The target is a SnoaL-like domain-containing protein from Atheliaceae.

Target sequence: MYSPTVRTRLELANAWMGTFNHWDLSGMLSYMTEAQDFLYSYMPASLGMAPKSRREFLHYSTFMKNVIPNLEISVISVYDSASSMGPVVAHVEGRAISTRTGALFYQEYMMLIYIRSERGQLKIHRVDEFADTRFVHEYFTAEKQHGRRAMATPVCSKL

Starting minibinder sequence: MTEEERARYDRAYRSFLRFQKRLLKEAKDDPEKAQIVRDFIREGRRQYDYGGNPDSLSFLKMQIEDLLPDVVYRQ

Folding the sequences together gives this model.
């Protein structure tokens, strides 16, 4: 898998977010550090979901590719931090139709994307995904009551 | 969590342990699938130790059911 060289924090964040539109899992992972300290967290913390490692995130993303292969991600706005230690912050929306239920997916997210240099390349090493908790809760509740997949799972995901 | 929520979570994890034992048995002859099962087991324990969401183990089950249906549903 070949990924274009990205030179700036904003280029990296936009490229990474763009990989969700075609579920380019190899490209997606290529922007993310392979170090053991990579974390993908689902926010707010009240969701109670443990952060995922790089490999756990790959498993989850593979599942989501099967559930909403037609996902469309739009970046509404993106902001860089004055400090390289701060995140790139993105306001994102996602739209899809669930293959499990036919239900419309629509969520807005705030993504905090933390970046560092590794061997001369910028890599994402931490992501905090703030999801639409009302949407997430409603889909989980329906799932438990009826045994149906009304949404992409789990729920703690952007989807 | 309340005591009642913790008890439900503990019961869910005991069910998850029985499920994971079956998955290891059914995947033993396929190294790639066995590794995915081991990753799933490790994540389930870590999520249980993290706490905070009694439904989280059901969500992990849904992921492995989709990724390895032939292992999960072997009769």
């Amino acid at each position: 898998m070949y990924s274009p060289t990205v030179r700036t924090r904003l280029e990296l964040a936009n490229a990474w977010m763009g990989t969700f539109n075609h579920w380019d899992l190899s490209g997606m992972l290529s922007y993310m550090t392979e170090a053991q300290d990579f974390l993908y967290s689902y926010m707010p913390a009240s969701l109670g979901m443990a952060p995922k490692s790089r490999r756990e995130f790959l498993h989850y993303s593979t599942f989501m590719k099967n559930v909403i292969p037609n996902l469309e991600i739009s970046v509404i706005s993106v902001y860089d931090s004055a400090s390289s230690m701060g995140p790139v912050v993105a306001h994102v929306e996602g739209r899809a139709i669930s293959t499990r239920t036919g239900a419309l997916f629509y969520q807005e997210y705030m993504m905090l994307i933390y970046i560092r240099s590794e061997r001369g390349q910028l890599k994402i090493h931490r992501v905090d995904e703030f999801a639409d908790t009302r949407f997430v809760h409603e889909y989980f509740t329906a799932e438990k009551q009826h045994g149906r997949r009304a949404m992409a799972t789990p729920v703690c995901s952007k989807l | 969590m309340t005591e009642e929520e913790r008890a439900r979570y503990d019961r869910a994890y005991r069910s998850f342990l029985r499920f994971q034992k079956r998955l290891l048995k059914e995947a033993k002859d396929d190294p790639e699938k066995a590794q995915i099962v081991r990753d799933f087991i490790r994540e389930g324990r870590r999520q249980y130790d993290y706490g905070g969401n009694p439904d989280s183990l059901s969500f992990l089950k849904m992921q492995i059911e989709d990724l390895l249906p032939d292992v999960v549903y072997r009769q």

All structures and binding outcomes here come from computed models of the complex, not from measurements.

## Mutant 1: R46L and Q63T

Problem: Binder R46, on helix 2, forms a salt bridge with target E56 and a hydrogen bond to the target's P51 backbone. Binder Q63, on helix 3, rests against target Y60 and F63. What do R46L and Q63T do together?

Solution: Computed binding goes down sharply. The binder shifts, with L46 lying against target A50, K52 and E56, and T63 against target F63 and V67. Leucine cannot make arginine's polar bonds, a likely cost, though either substitution could contribute.

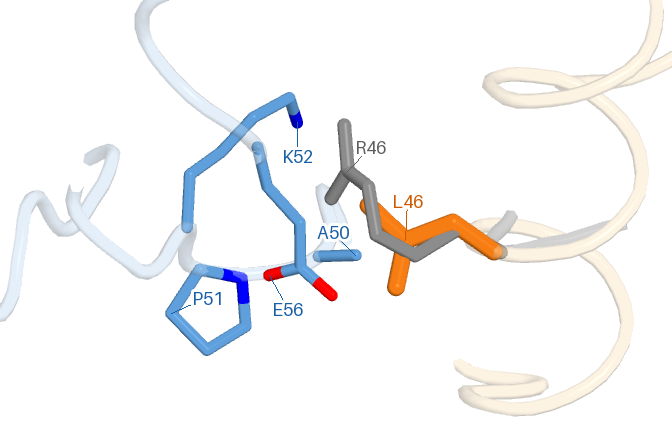
R46L near target P51 and E56, with the old binder laid onto the new pose (old side chain gray, new one orange, target residues blue). Each close-up shows one of several predicted models, with close polar atoms joined by dashes; a bond that most other predictions lack is treated as absent in the text.

## Mutant 2: E43W and R46I

Problem: Binder E43 and R46, both on helix 2, pair with the opposite charges of target K52 and E56, respectively. How do the hydrophobic substitutions E43W and R46I fare?

Solution: The calculation strongly disfavors them and finds no reliable placement for the binder. Removing both charges probably leaves this patch of the target poorly matched.

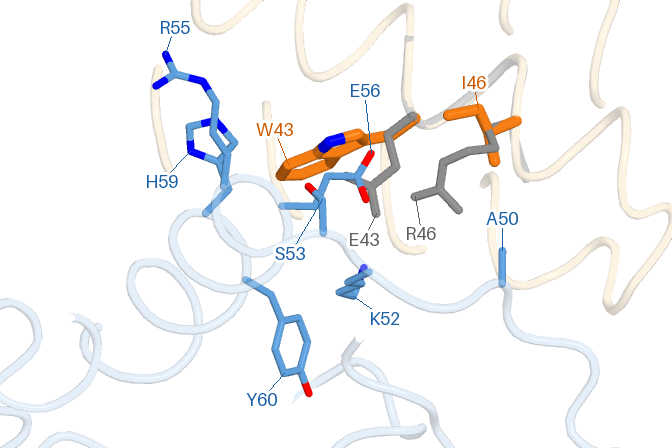
E43W and R46I, laid onto the earlier design's pose, near target K52, R55 and E56.

## Mutant 3: R46Q and Q63L

Problem: R46Q neutralizes the binder's partner for target P51 and E56, while Q63L puts a nonpolar side chain beside target Y60 and F63. What follows?

Solution: The pair is predicted to be very damaging. L63 keeps both aromatic neighbors, but Q46 only grazes target A50 and E56. The missing arginine bonds are the likelier cause, although R46Q is not tested alone.

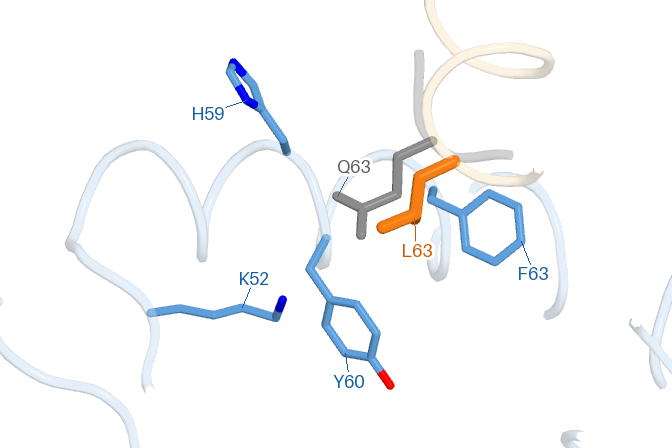
Q63L beside target Y60 and F63.

## Mutant 4: Q47E and Y50E

Problem: On binder helix 2, Q47 hydrogen-bonds to the backbone of target G48 and A50, and Y50 covers target G48 through P51. What happens with Q47E and Y50E?

Solution: Computed binding goes down. E47 holds only target A50, and E50 has no lasting contact. This uncharged loop plausibly prefers a broad ring and an amide, which can donate hydrogen bonds, to two carboxylates.

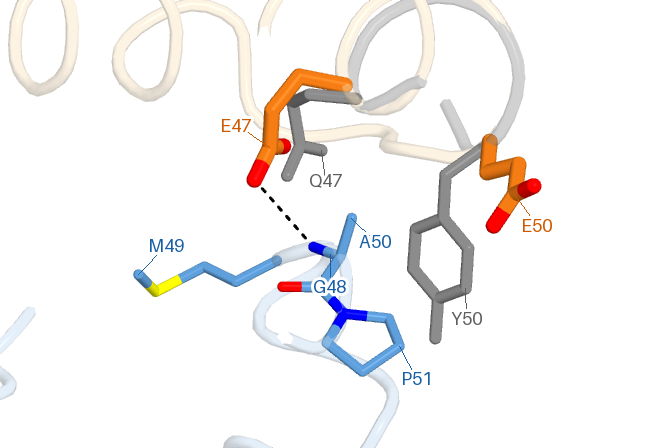
Q47E and Y50E beside target G48, M49, A50 and P51.

## Mutant 5: G51H and M62L

Problem: Binder G51, in a loop, brushes target G48, and binder M62, on helix 3, leans on target E143. Do G51H and M62L change anything?

Solution: They are predicted to be tolerated, without gain, and are not kept. H51 finds no steady partner, while L62 trades target E143 for F63 and K144, perhaps an even exchange.

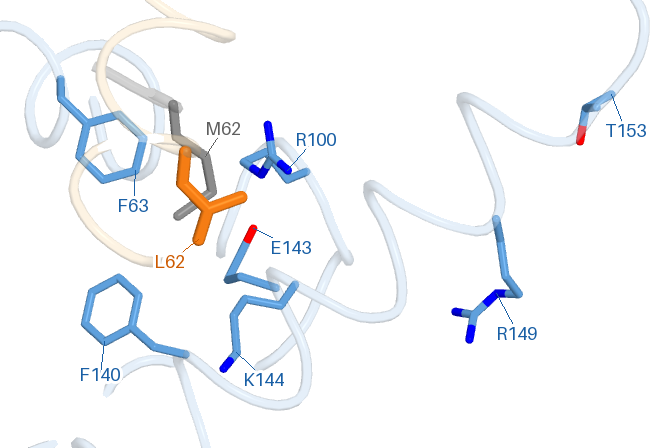
M62L near target F63, E143 and K144.

## Mutant 6: Q35H and Q63E

Problem: Binder Q35, on helix 2, hardly reaches target R55, while binder Q63 meets target Y60 and F63. What is the effect of Q35H with Q63E?

Solution: Computed binding holds level, so the starting design stays. H35 remains peripheral, and E63 keeps its packing while adding a salt bridge to target K52. Losses elsewhere, including the bridge from binder D55 to target K144, may offset that.

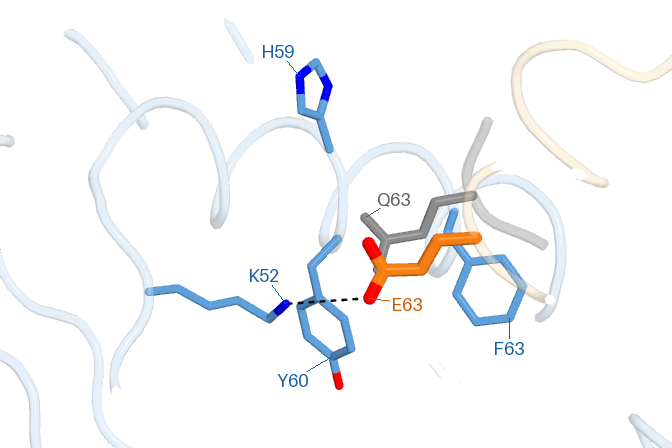
Q63E near target K52, Y60 and F63.

## Mutant 7: M62F

Problem: The flexible binder M62 touches target E143. What does a rigid aromatic ring, M62F, do here?

Solution: It is predicted to be advantageous, and this mutant becomes the best design so far. F62 keeps target E143 and also reaches F63 and K144. The ring seems to span a space that neither methionine nor leucine fills, meeting both the target's phenylalanine and the carbon stems of its charged residues.

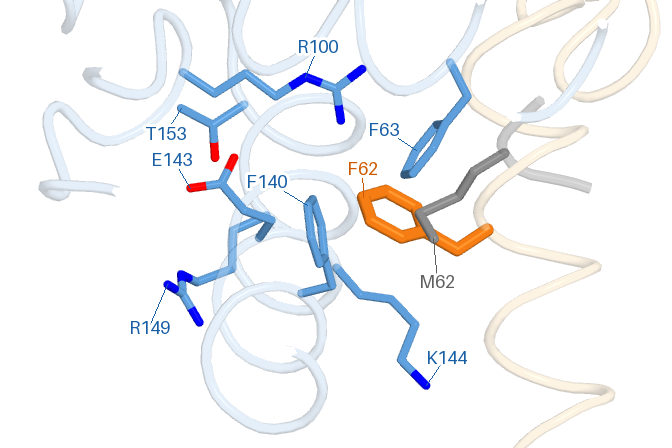
M62F near target F63, E143 and K144.

## Mutant 8: F62M and Q63N

Problem: Binder F62 now contacts target F63, E143 and K144, next to binder Q63 on target Y60 and F63. What if F62M restores methionine and Q63N shortens the amide?

Solution: Computed binding falls steeply. In a shifted pose, both residues lie against target F63 but lose their other packing partners, and N63 hydrogen-bonds to the target's H59 backbone. Losing the ring probably explains part of the drop, and asparagine's shorter reach may add to it.

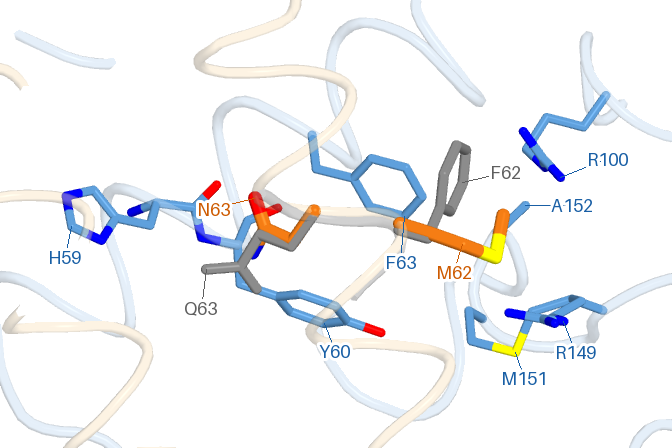
F62M and Q63N near target H59, Y60 and F63, with the old binder laid onto the new pose.

## Mutant 9: E43V

Problem: Binder E43 bridges to target K52 but also presses against the like-charged target E56. How does removing its charge with E43V balance out?

Solution: It is strongly disfavored by the calculation. V43 still touches E56, but the salt bridge is gone, suggesting that attraction to K52 outweighs any repulsion from E56.

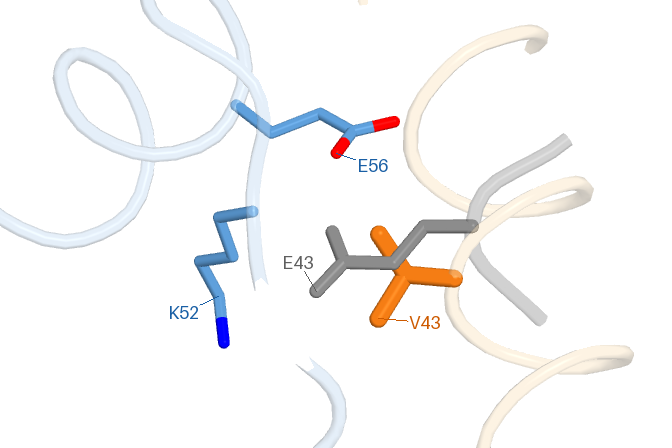
E43V beside target K52 and E56.

## Mutant 10: Q63M

Problem: Binder Q63 lies against the rings of target Y60 and F63. How does Q63M, similar in length but nonpolar, compare?

Solution: Computed binding is essentially unchanged, and glutamine stays. M63 touches the same rings, so reach may matter more here than polarity.

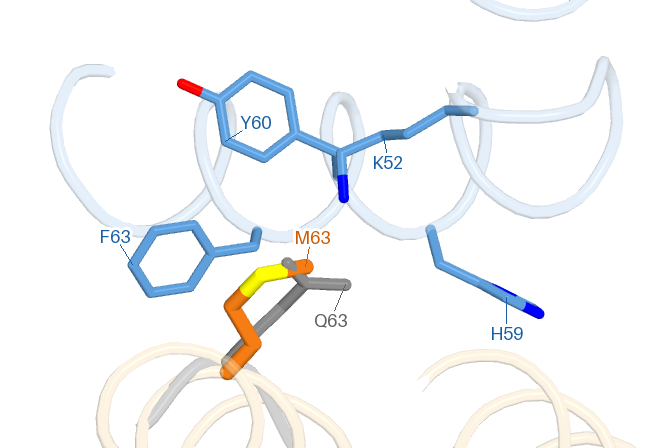
Q63M beside target Y60 and F63.

## Mutant 11: F59A

Problem: Binder F59, on helix 3, sits against target H137, F140 and T141. What comes of trimming it to a methyl group with F59A?

Solution: The substitution is predicted to be severely damaging. The binder can no longer be placed with confidence, which suggests that the ring is a hydrophobic anchor.

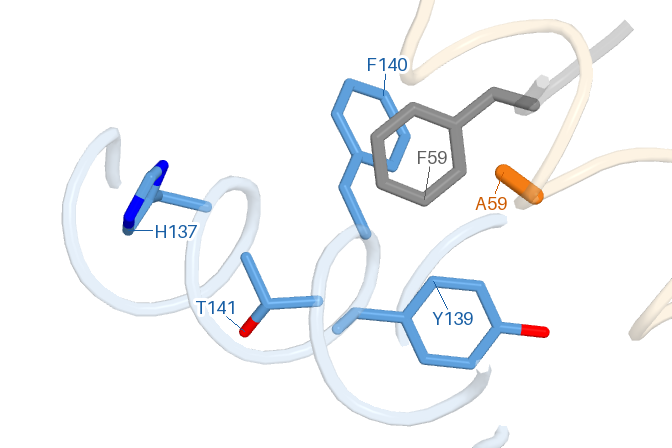
F59A near target H137, F140 and T141.

## Mutant 12: E43A

Problem: Binder E43 contacts target K52 and E56. Does a small, unbranched replacement, E43A, behave differently from valine?

Solution: Computed binding again goes far down. A43 touches E56 and has no bridge to K52. The shared result points to the lost glutamate more than to valine's shape.

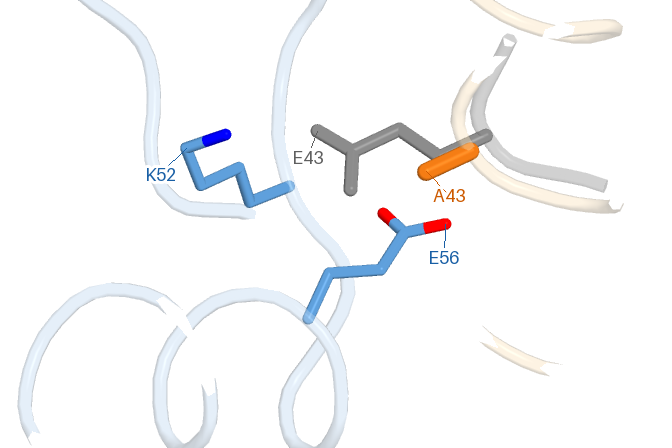
E43A beside target K52 and E56.

## Mutant 13: E43G and L67F

Problem: Binder L67, on helix 3, nestles against target H59, T62 and F63. What happens when L67F enlarges it and E43G removes the binder's partner for target K52?

Solution: The calculation heavily disfavors the pair, and no dependable pose emerges. Losing E43 could suffice, and glycine may also loosen the helix, so L67F cannot be judged separately.

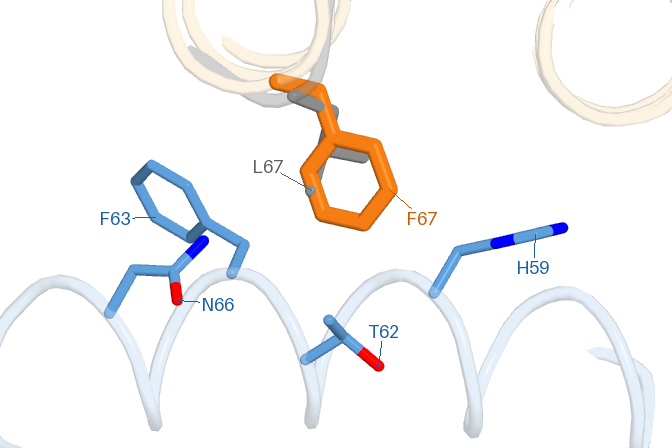
L67F near target H59, T62 and F63.

## Mutant 14: D66E and L67K

Problem: Binder D66, on helix 3, touches target F63, hydrogen-bonds to target N66 and pairs with target R100. Its neighbor L67 meets target H59, T62 and F63. How do D66E and L67K fare?

Solution: They are predicted to be highly damaging, and the binder's placement becomes uncertain. Burying lysine's charge at a largely nonpolar contact is a plausible cause, though the longer acid may also fit poorly.

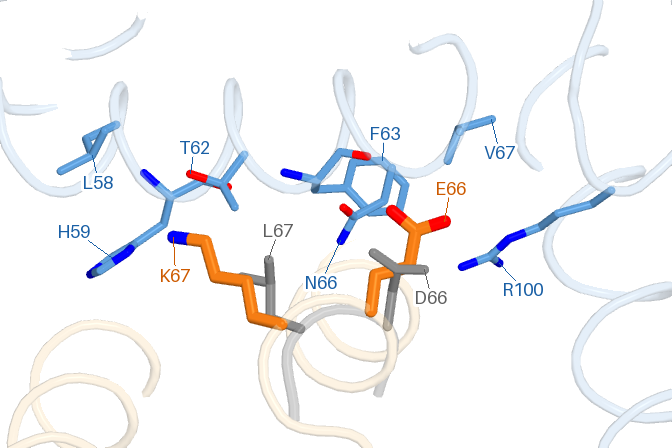
D66E and L67K, laid onto the earlier design's pose, near target H59, F63, N66 and R100.

## Mutant 15: K61M and D66N

Problem: Binder K61, on helix 3, has no steady target contact, whereas binder D66 engages target F63, N66 and R100. What results from neutralizing both with K61M and D66N?

Solution: Computed binding goes up, and both substitutions join M62F in the best design so far. Binder N66 keeps target F63 and the hydrogen bond to target N66, against which it now also packs, but loses the R100 salt bridge. M61 has no lasting partner. The contacts do not clearly explain the gain, and neither substitution can take sole credit.

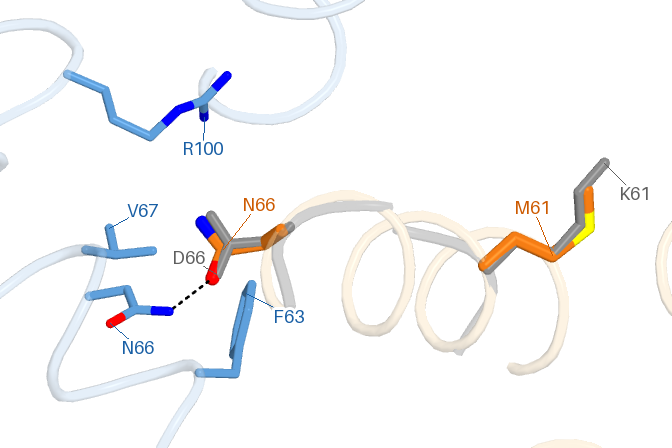
D66N and K61M, with target F63, N66 and R100.

## Mutant 16: L17T and E43A

Problem: Binder L17, on helix 1, makes no regular contact with the target, and binder E43 still pairs with target K52. What do L17T and E43A do in this new background?

Solution: The mutant is strongly disfavored by the calculation. T17 stays off the interface, and A43 touches only target E56. The missing salt bridge is again the likely cause, though L17T may contribute.

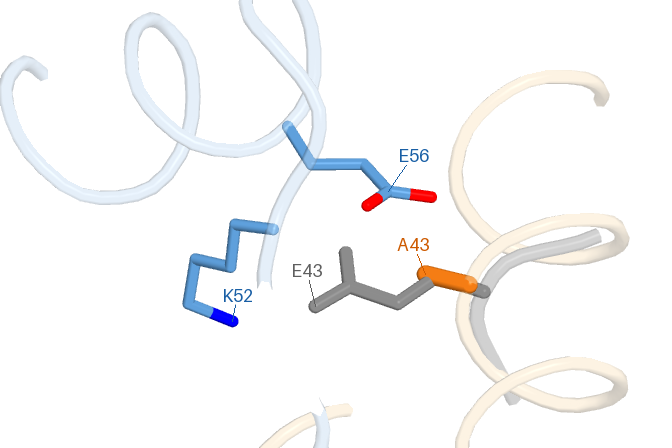
E43A near target K52 and E56.

## Mutant 17: R42Q and Y73F

Problem: Binder R42, on helix 2, sits near the like-charged target R55, and binder Y73, on helix 4, rests on target M151. What is the effect of R42Q with Y73F?

Solution: The pair is predicted to be tolerated but brings no gain and is not kept. Q42 has no steady contact, while F73 meets target M151, T153 and P154. The apparent repulsion may have cost little.

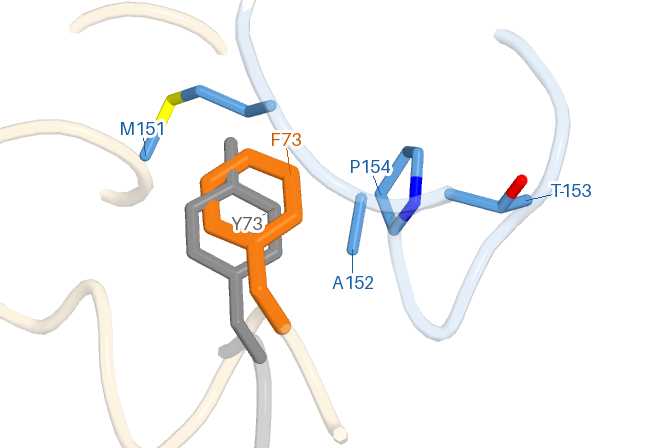
Y73F near target M151, T153 and P154.

## Mutant 18: Y73F

Problem: What does Y73F do alone, removing the hydroxyl from the binder ring that touches target M151?

Solution: Computed binding stays about the same, and tyrosine is retained. F73 now lies against target P154, suggesting an adaptable contact with little need for the hydroxyl.

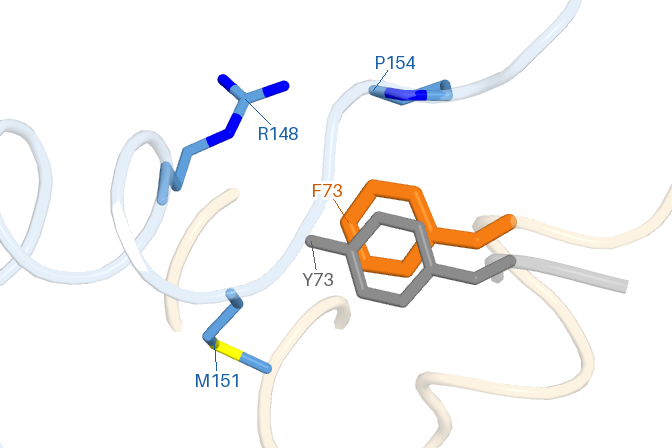
Y73F near target R148, M151 and P154.

## Mutant 19: S58D

Problem: Binder S58, on helix 3, just brushes target K144. What happens when S58D puts a negative charge there?

Solution: The substitution is predicted to be neutral and is not adopted. D58 also only skims K144, probably too loosely to form a salt bridge.

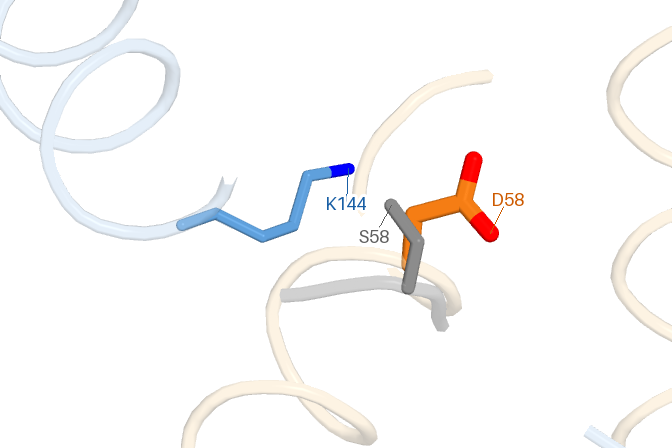
S58D near target K144.

## What the target wants from a binder

The best design overall is mutant 15, which carries K61M, M62F and D66N. The calculation favors it by a wide margin over the start.

Final sequence: MTEEERARYDRAYRSFLRFQKRLLKEAKDDPEKAQIVRDFIREGRRQYDYGGNPDSLSFLMFQIENLLPDVVYRQ

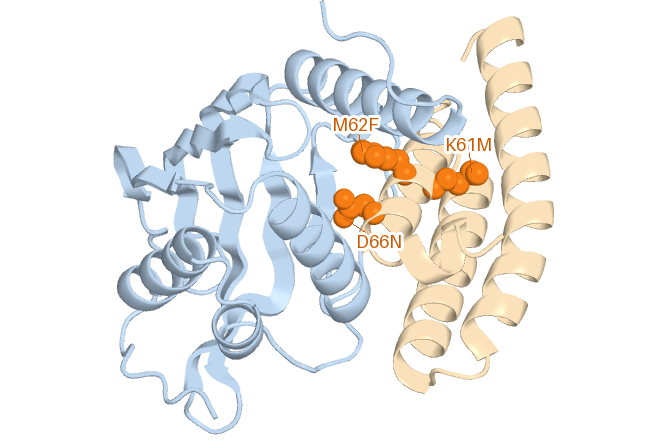
The final complex, with the target pale blue, the binder pale orange and the side chains that differ from the start as orange spheres.

On binder helix 2, the predictions favor complementary charges. The clearest case is E43 facing target K52. R46 facing target E56 also appears important, although it is only changed alongside other residues. Binder Q47 and Y50, tested together, suit the target's G48 to P51 loop as an amide and an aromatic ring.

On helix 3, the predictions favor aromatic bulk: binder F59 against target F140, and binder F62 among target F63, E143 and K144. Binder position 63 accepts glutamine, glutamate or methionine, all long enough to reach target Y60 and F63. Asparagine at binder position 66 is favored together with methionine at 61, and leucine remains the best-supported choice at 67.

The predictions argue against stripping the charges from binder positions 43 and 46, shrinking F59, or presenting two acids to the target's loop, and they cast doubt on lysine at 67. Changes at binder positions 35, 42, 51, 58 and 73 appear to matter little, and an extra modelled contact does not by itself raise computed binding.